The target is a GIY-YIG nuclease family protein from Chromatiales: MAYYIFSITSDKKLTFLDEIVNYREARTATRSLRTDQPADTSDVIKMTFAKSQKEAEKLLTMEREPRPIGEEF

The starting nanobody, numbered sequentially along its chain: QVQLVESGGGSVQAGGSLRLSCAASGNIDSVNAMGWFRQAPGKEREGVAALILGSPFRYYADSVKGRFTVSLDNAKNTVYLQMNSLKPEDTALYYCAAGRSFYGFFRNQPSNLDYWGQGTQVTVSA

The predicted pose of the binder on its target:
């Protein structure tokens, strides 16, 4: 588990920026990266907690899936 | 498995310039950050400059801002460090490093970087 930091364009293109285990360090890194962005950018820097980079990418790019239609009772 | 090979070190007088190269080979897709650390005699290793692959984000230590430029040649998988206006204080063994932690460069956490070159010496005489 770690914090995964990505840059996300307005058309949802992801660029992996960093993987950091410690929350405070991840937050510091995210703020520093945001400070370096151009003032008129539409790109968004996000961090997310995940098991892997692939899971983080899935969480950041997917619309929430409908609940599986399965047997509840 | 990433291999890093530095070149371009040497001796120069203060005010001079050098350009270091770090050629990367192997599984380059396993890393997202590449850059440079340095270690002067009697000092701890410190992050100097780094970049994120596929991104305009760059890091520079305060002591080198405006004098050093890190860049990437994607076709050659080679990272460069252009060092201008060199000072005696820049004398150090310079290491190329790569990994999945850009933070390791700007927080001086070299244990977060998985791949290292053998280092190239830069000596700046007064």
């Amino acid at each position: 588990m770690a914090y995964y930091i990505f840059s996300i364009t307005s058309d949802k293109k992801l660029t992996f920026l960093d993987e950091i285990v410690n929350y405070r360090e991840a937050r510091t890194a995210t703020r520093s990266l945001r400070t370096d962005q151009p003032a008129d950018t539409s790109d968004v820097i996000k961090m997310t907690f995940a098991k892997s980079q692939k899971e983080a990418e899935k969480l950041l790019t997917m619309e929430r899936e409908p609940r599986p239609i399965g047997e509840e009772f | 498995q990433v291999q890093l090979v530095e070149s371009g070190g040497g001796s120069v007088q203060a005010g001079g310039s050098l350009r270091l190269s770090c050629a990367a080979s192997g599984n380059i897709d396993s890393v997202n950050a590449m850059g440079w650390f340095r270690q002067a005699p009697g000092k701890e290793r410190e992050g100097v400059a780094a970049l994120i692959l596929g991104s305009p984000f760059r890091y520079y230590a305060d002591s080198v801002k405006g004098r050093f430029t890190v860049s990437l040649d994607n076709a050659k998988n080679t990272v460069y460090l252009q060092m201008n206006s060199l000072k005696p204080e820049d004398t150090a063994l310079y290491y190329c490093a790569a990994g999945r932690s850009f933070y390791g460069f700007f927080r001086n956490q070299p244990s977060n970087l998985d791949y290292w070159g053998q280092g190239t010496q830069v000596t700046v005489s007064a």

Nothing here was measured: every structure and every effect on binding is a model's prediction.

Is G54→R + S55→D + R100→K + Y103→D predicted to outperform the starting nanobody? These positions lie in CDR2 and CDR3, and their contacts are unknown because the start has no reliable pose. No, it underperforms. The variant cannot be placed either, so no contact explains the decline.

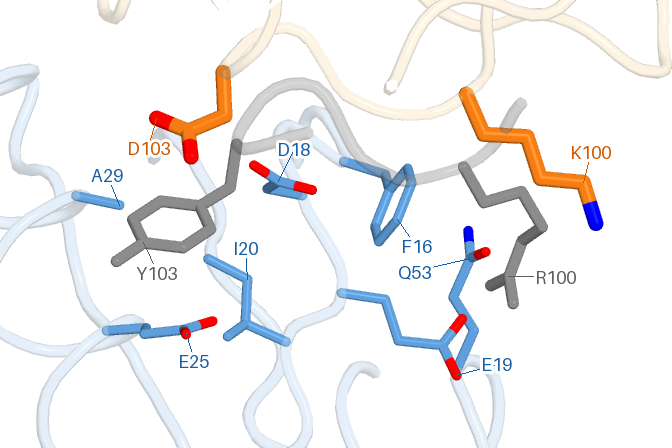
Y103→D and R100→K near the target's F16, D18, E19 and Q53, with old side chains in gray, new ones in orange and target residues in blue. Here and below, any dashes link polar atoms that lie close in one sampled model; the discussion ignores those that don't recur across predictions.

Does F102→V, at a CDR3 position with no established partners, gain or lose predicted affinity? It loses affinity. The pose stays uncertain, so we can only guess that the ring offers surface the smaller valine lacks.

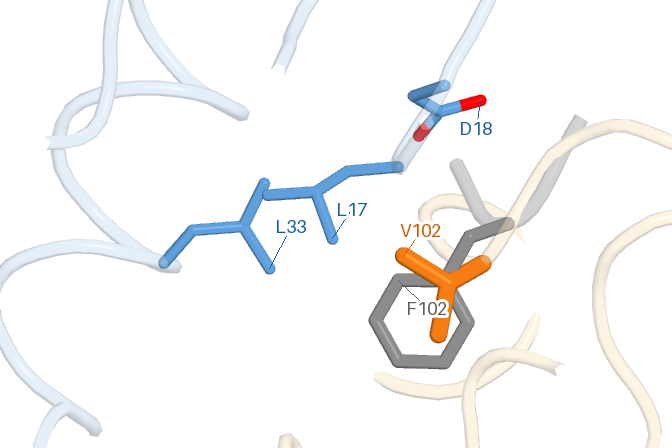
F102→V beside the target's L17, D18 and L33.

Would L53→V + Y103→W strengthen, weaken or preserve binding? Neither old residue, in CDR2 and CDR3 respectively, has a contact we can trust. The pair strengthens it, by this estimate, and becomes the baseline, our best design so far.

A defined pose now appears. W103 hydrogen-bonds through its backbone to the target's D18 and rests against D18, I20, T28, A29 and S32, where a strand meets a helix. V53 makes no lasting contact. The broad indole probably helps by covering this patch, though the mutations were not tested apart.

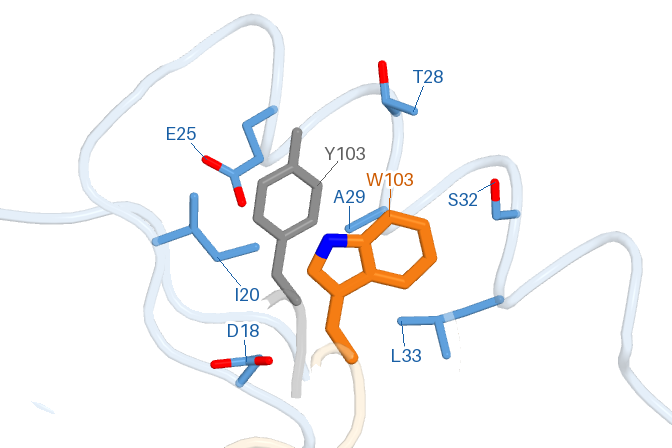
Y103→W among the target's D18, I20, T28, A29 and S32.

Is N32→L + F102→L expected to bind worse than the new baseline? In CDR1, N32 lies against the target's F16 and hydrogen-bonds to its backbone, while F102 makes a backbone-to-backbone bond with the target's L17 and leans on L33. Yes, far worse, and the pose dissolves. Leucine has neither asparagine's bonding amide nor phenylalanine's flat face, and either loss could matter.

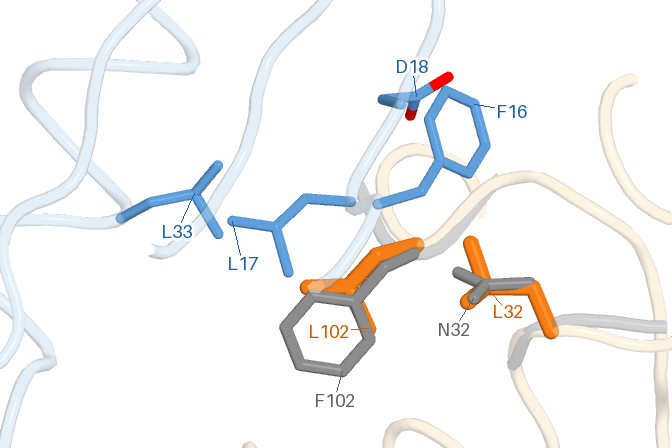
N32→L and F102→L, laid onto the earlier pose, near the target's F16, L17 and L33.

Can we expect S101→K + R107→N to outperform the baseline? In CDR3, S101 hydrogen-bonds to the target's D18, and R107 forms a salt bridge with its E25. No, the variant underperforms and has no dependable pose. Lysine may be too long for serine's spot, while asparagine gives up the charge that paired with E25.

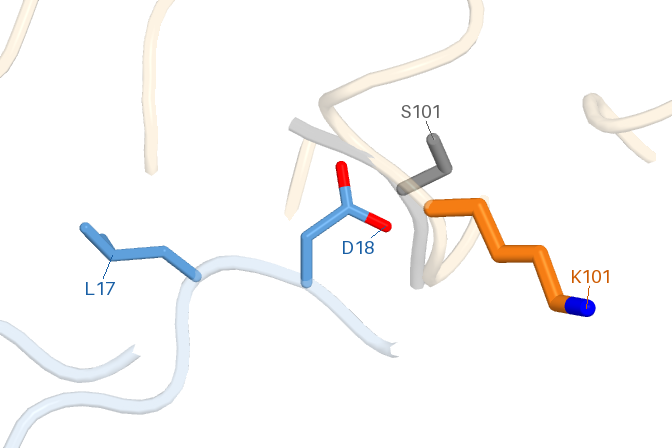
S101→K beside the target's L17 and D18.

Does N32→T + S55→D + S101→G + F102→L raise or lower predicted affinity? N32, S101 and F102 hold the target's strand from F16 to D18, and S55 just grazes its T15. Affinity drops sharply, and the binder can no longer be placed. Disturbing so much of the grip on one strand is a plausible cause, but no single mutation can be blamed.

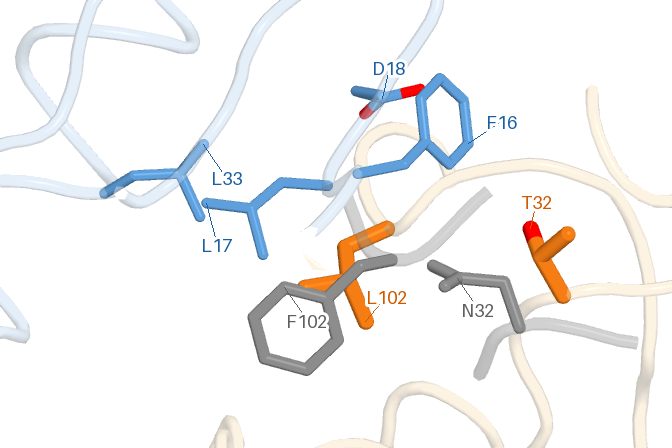
F102→L and N32→T near the target's F16, L17, D18 and L33.

What is the best estimate for I52→Y + R58→D, both in CDR2? I52 sits against the target's L17, and R58 brushes its D36. Binding is predicted to weaken greatly, leaving no credible pose. Tyrosine may crowd a snug hydrophobic contact, and aspartate may be repelled by D36.

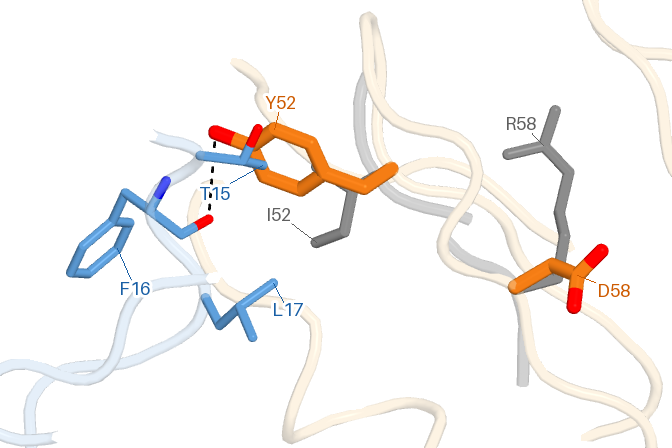
I52→Y and R58→D, with the target's T15, F16 and L17.

Is S55→H + R100→V + F106→L + R107→Y a worse binder in the model? R100 lies on the target's F16, salt-bridges to E19 and hydrogen-bonds to Q53. F106 touches the target's L33 and D36, R107 pairs with E25, and S55 skims T15. Yes, it is much worse, with no settled pose. Valine can reproduce neither R100's reach nor its charge, which makes it a suspect, though the other mutations may contribute.

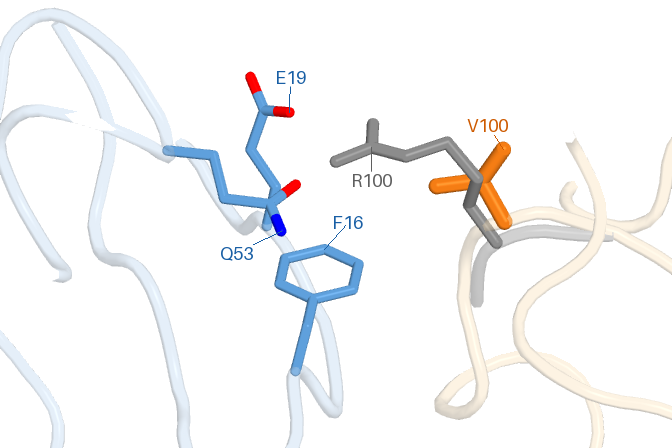
R100→V, laid onto the earlier pose, with the target's F16, E19 and Q53.

Is F106→K, which replaces the CDR3 ring lying against the target's L33 and D36, predicted to beat the baseline? Yes, by a wide margin, and it is carried forward.

K106 forms a salt bridge with the target's D36 and a hydrogen bond with its S32, and the binder's F57 now also meets D36. The bonds from S101 to D18 and from R107 to E25 disappear. This polar stretch of helix apparently suits a flexible, positive side chain well enough to outweigh those losses.

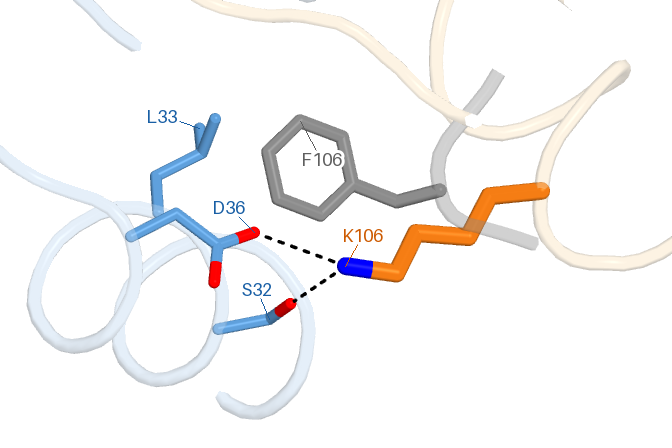
F106→K beside the target's S32, L33 and D36.

Does W103→F gain or lose affinity in the model? The tryptophan covers the target's I20, T28, A29 and S32 and bonds through its backbone to D18. The variant loses affinity. F103 keeps the backbone bond and touches A29, S32 and L33, but leaves I20 and T28. In this version of the loop, the smaller ring seems to cover the patch less well.

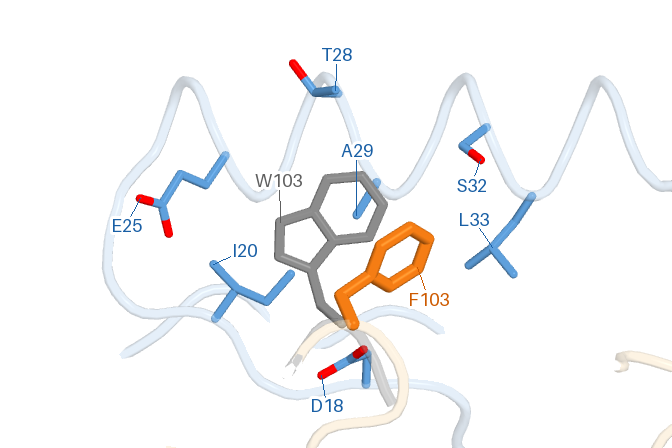
W103→F among the target's D18, I20, T28, A29, S32 and L33.

Would I28→L + W103→F + G104→Y + L113→I strengthen, weaken or preserve binding? Of the old residues, only W103 touches the target consistently, on the patch just described. The set strengthens binding, by this estimate, and becomes the baseline.

Y104 lies against the target's E25 and hydrogen-bonds to it, while F103 covers I20, E25, T28 and A29 and keeps its bond to D18. S101 regains its bond to D18, N32 loses its bond to F16, and the binder's L28 and I113 stay off the interface. Since W103→F alone hurt, its companions must matter. Y104 is the likeliest contributor, perhaps helping to seat the neighboring ring, but it was not introduced alone.

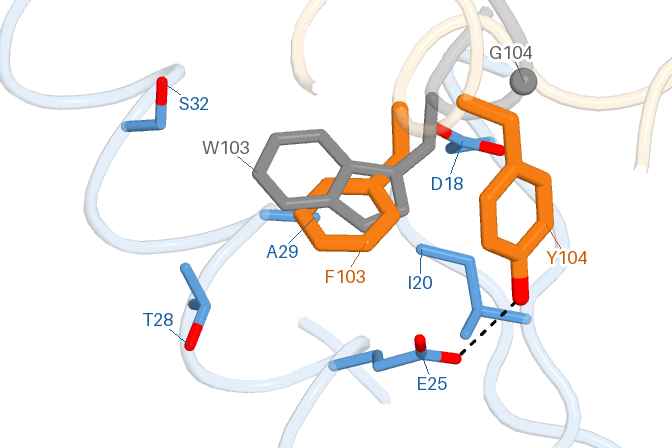
W103→F and G104→Y near the target's D18, I20, E25, T28 and A29.

Is Q109→S, at a CDR3 residue that only brushes the target's E25, predicted to bind worse? No, the two are comparable, and the baseline stays. Serine loses that faint contact, which evidently contributes little.

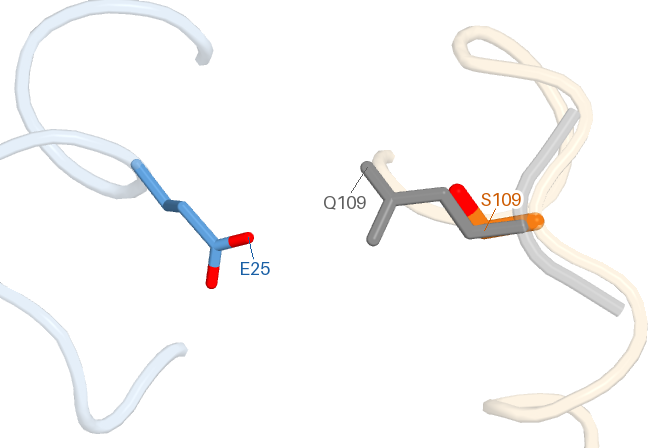
Q109→S near the target's E25.

Does the model put Y104→G + K106→F ahead of the baseline? Y104 bonds to the target's E25, and K106 to its S32 and D36. No, it falls far behind and loses its defined pose. Both reversions remove polar links to the same helix, which probably leaves CDR3 poorly anchored.

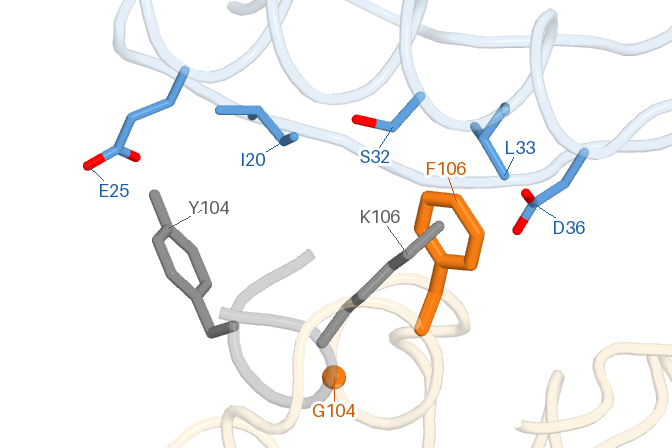
K106→F and Y104→G, with the target's E25, S32, L33 and D36.

Does R100→T + F103→Y + Y104→A + R107→K gain or lose predicted affinity? R100 engages the target's F16, E19 and Q53, F103 covers the patch around I20, Y104 holds E25, and R107 now only skims T28 and S32. It loses heavily, and no reliable pose remains. Shortening R100 and Y104 strips away their polar bonds, and the added hydroxyl at 103 may fit poorly, but these effects cannot be separated.

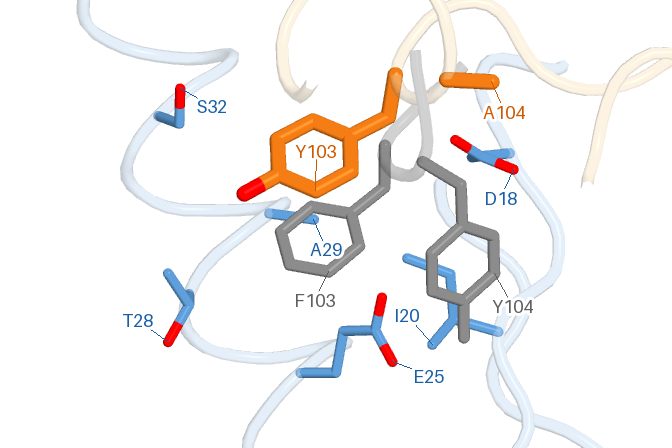
F103→Y and Y104→A near the target's D18, I20, E25, T28 and A29.

How should S55→G affect binding, given that this CDR2 serine only grazes the target's T15 and L17? It weakens it, by this estimate. Glycine makes no stable contact, but so small a loss hardly explains the result. A more flexible loop is one possibility.

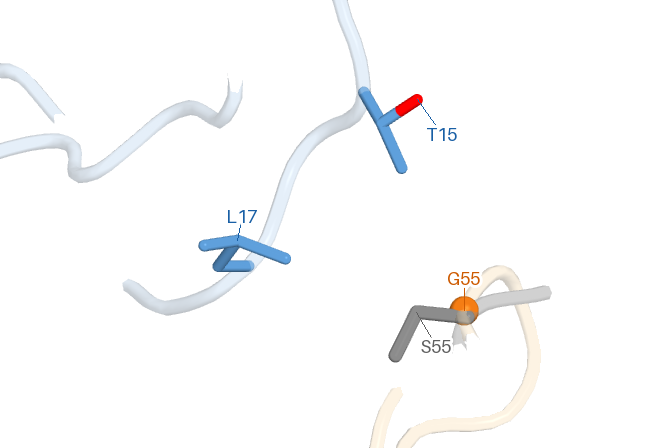
S55→G near the target's T15 and L17.

Is S101→H, which removes the hydroxyl bonded to the target's D18, expected to bind worse? Yes, worse. Histidine instead touches the target's E19 and bonds to its backbone. F103 settles onto D18 but lets go of E25 and T28, and F102 leaves L33. The larger side chain appears to pull the neighboring rings away from the helix.

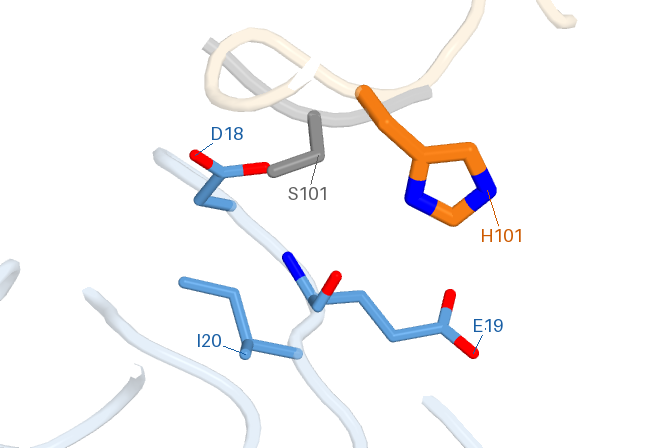
S101→H beside the target's D18, E19 and I20.

Is Y104→W + R107→Y predicted to outperform the baseline? Y104 bonds to the target's E25, while R107 lightly touches its T28 and S32. No, performance is on par, and the baseline is kept. W104 has no persistent contact, but Y107 settles against T28. One contact may offset the other, and the bond to E25 does not look indispensable.

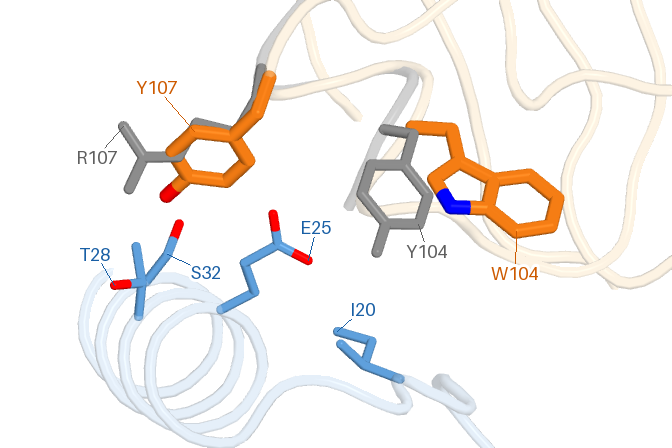
R107→Y and Y104→W, with the target's I20, E25, T28 and S32.

Does G54→N + F102→Y gain or lose affinity? G54 skims the target's T15, while F102 rests on its L33 and bonds through the backbone to D18. Neither: predicted affinity is about unchanged, and the pair is not adopted. The new residues make the same contacts as the old, suggesting that position 102 has room for a hydroxyl on its ring.

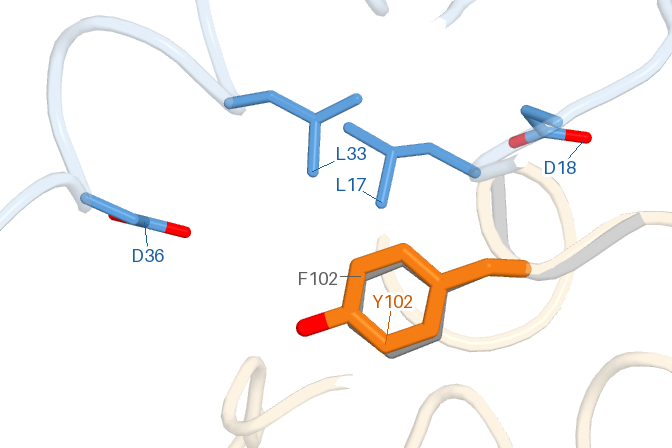
F102→Y beside the target's L17, D18, L33 and D36.

Would F57→R + F102→Y strengthen, weaken or preserve binding? In CDR2, F57 nestles among the target's L17, L33, D36, Q37 and I45, and F102 contacts its L33 and D18. The pair weakens it severely, by this estimate. R57 finds no steady partner, and Y102 merely grazes L17 and L33. Because Y102 was tolerated in the previous round, the likely cause is replacing a ring with a charge in a largely hydrophobic site.

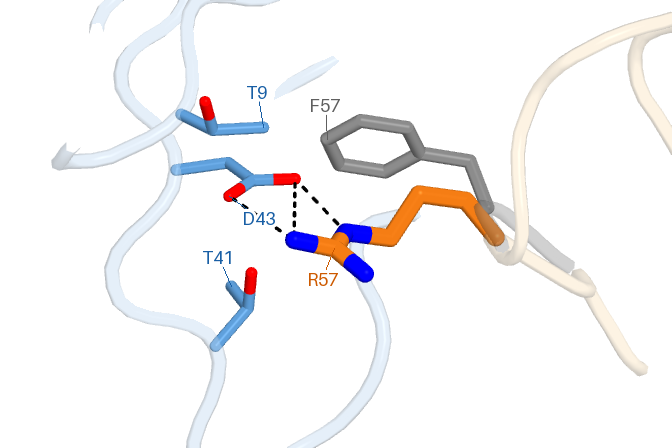
F57→R, with the old binder laid onto the new pose, near the target's T9, T41 and D43.

The best design overall is the current baseline, which differs from the start by I28→L + L53→V + Y103→F + G104→Y + F106→K + L113→I. It has a confident modelled interface and is predicted to bind far better than the start: QVQLVESGGGSVQAGGSLRLSCAASGNLDSVNAMGWFRQAPGKEREGVAALIVGSPFRYYADSVKGRFTVSLDNAKNTVYLQMNSLKPEDTALYYCAAGRSFFYFKRNQPSNIDYWGQGTQVTVSA

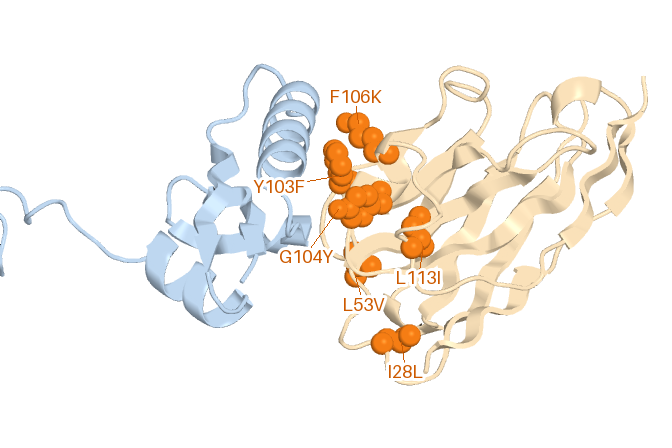
The final complex, with the target in pale blue, the binder in pale orange and the side chains that differ from the start as orange spheres.

The predictions favor a binder that grips both the target's strand from F16 to I20 and its helix from E25 to D36. Along the strand, they favor a long, positive R100 reaching the target's E19 and Q53, a small S101 bonding to D18, and backbone bonds from positions 102 and 103 to D18. The binder's N32 adds an amide that, in the final design, bonds to the backbone of L17.

Between strand and helix, they favor hydrophobic side chains: I52 against the target's L17, F57 among L17, L33 and I45, and phenylalanine or tyrosine at 102 against L33. Position 103 suits tryptophan or phenylalanine, with phenylalanine faring well in the design that also brings in Y104 against E25. Farther along the helix, lysine at 106, pairing with the target's D36 and S32, gives the clearest gain from a single mutation.

The changes to avoid, by these predictions, are valine at 102, histidine at 101, glycine at 55 and a return to phenylalanine at 106. Arginine at 57, short side chains at 100 and replacements for N32 or I52 also look risky, though they were only tried alongside other mutations.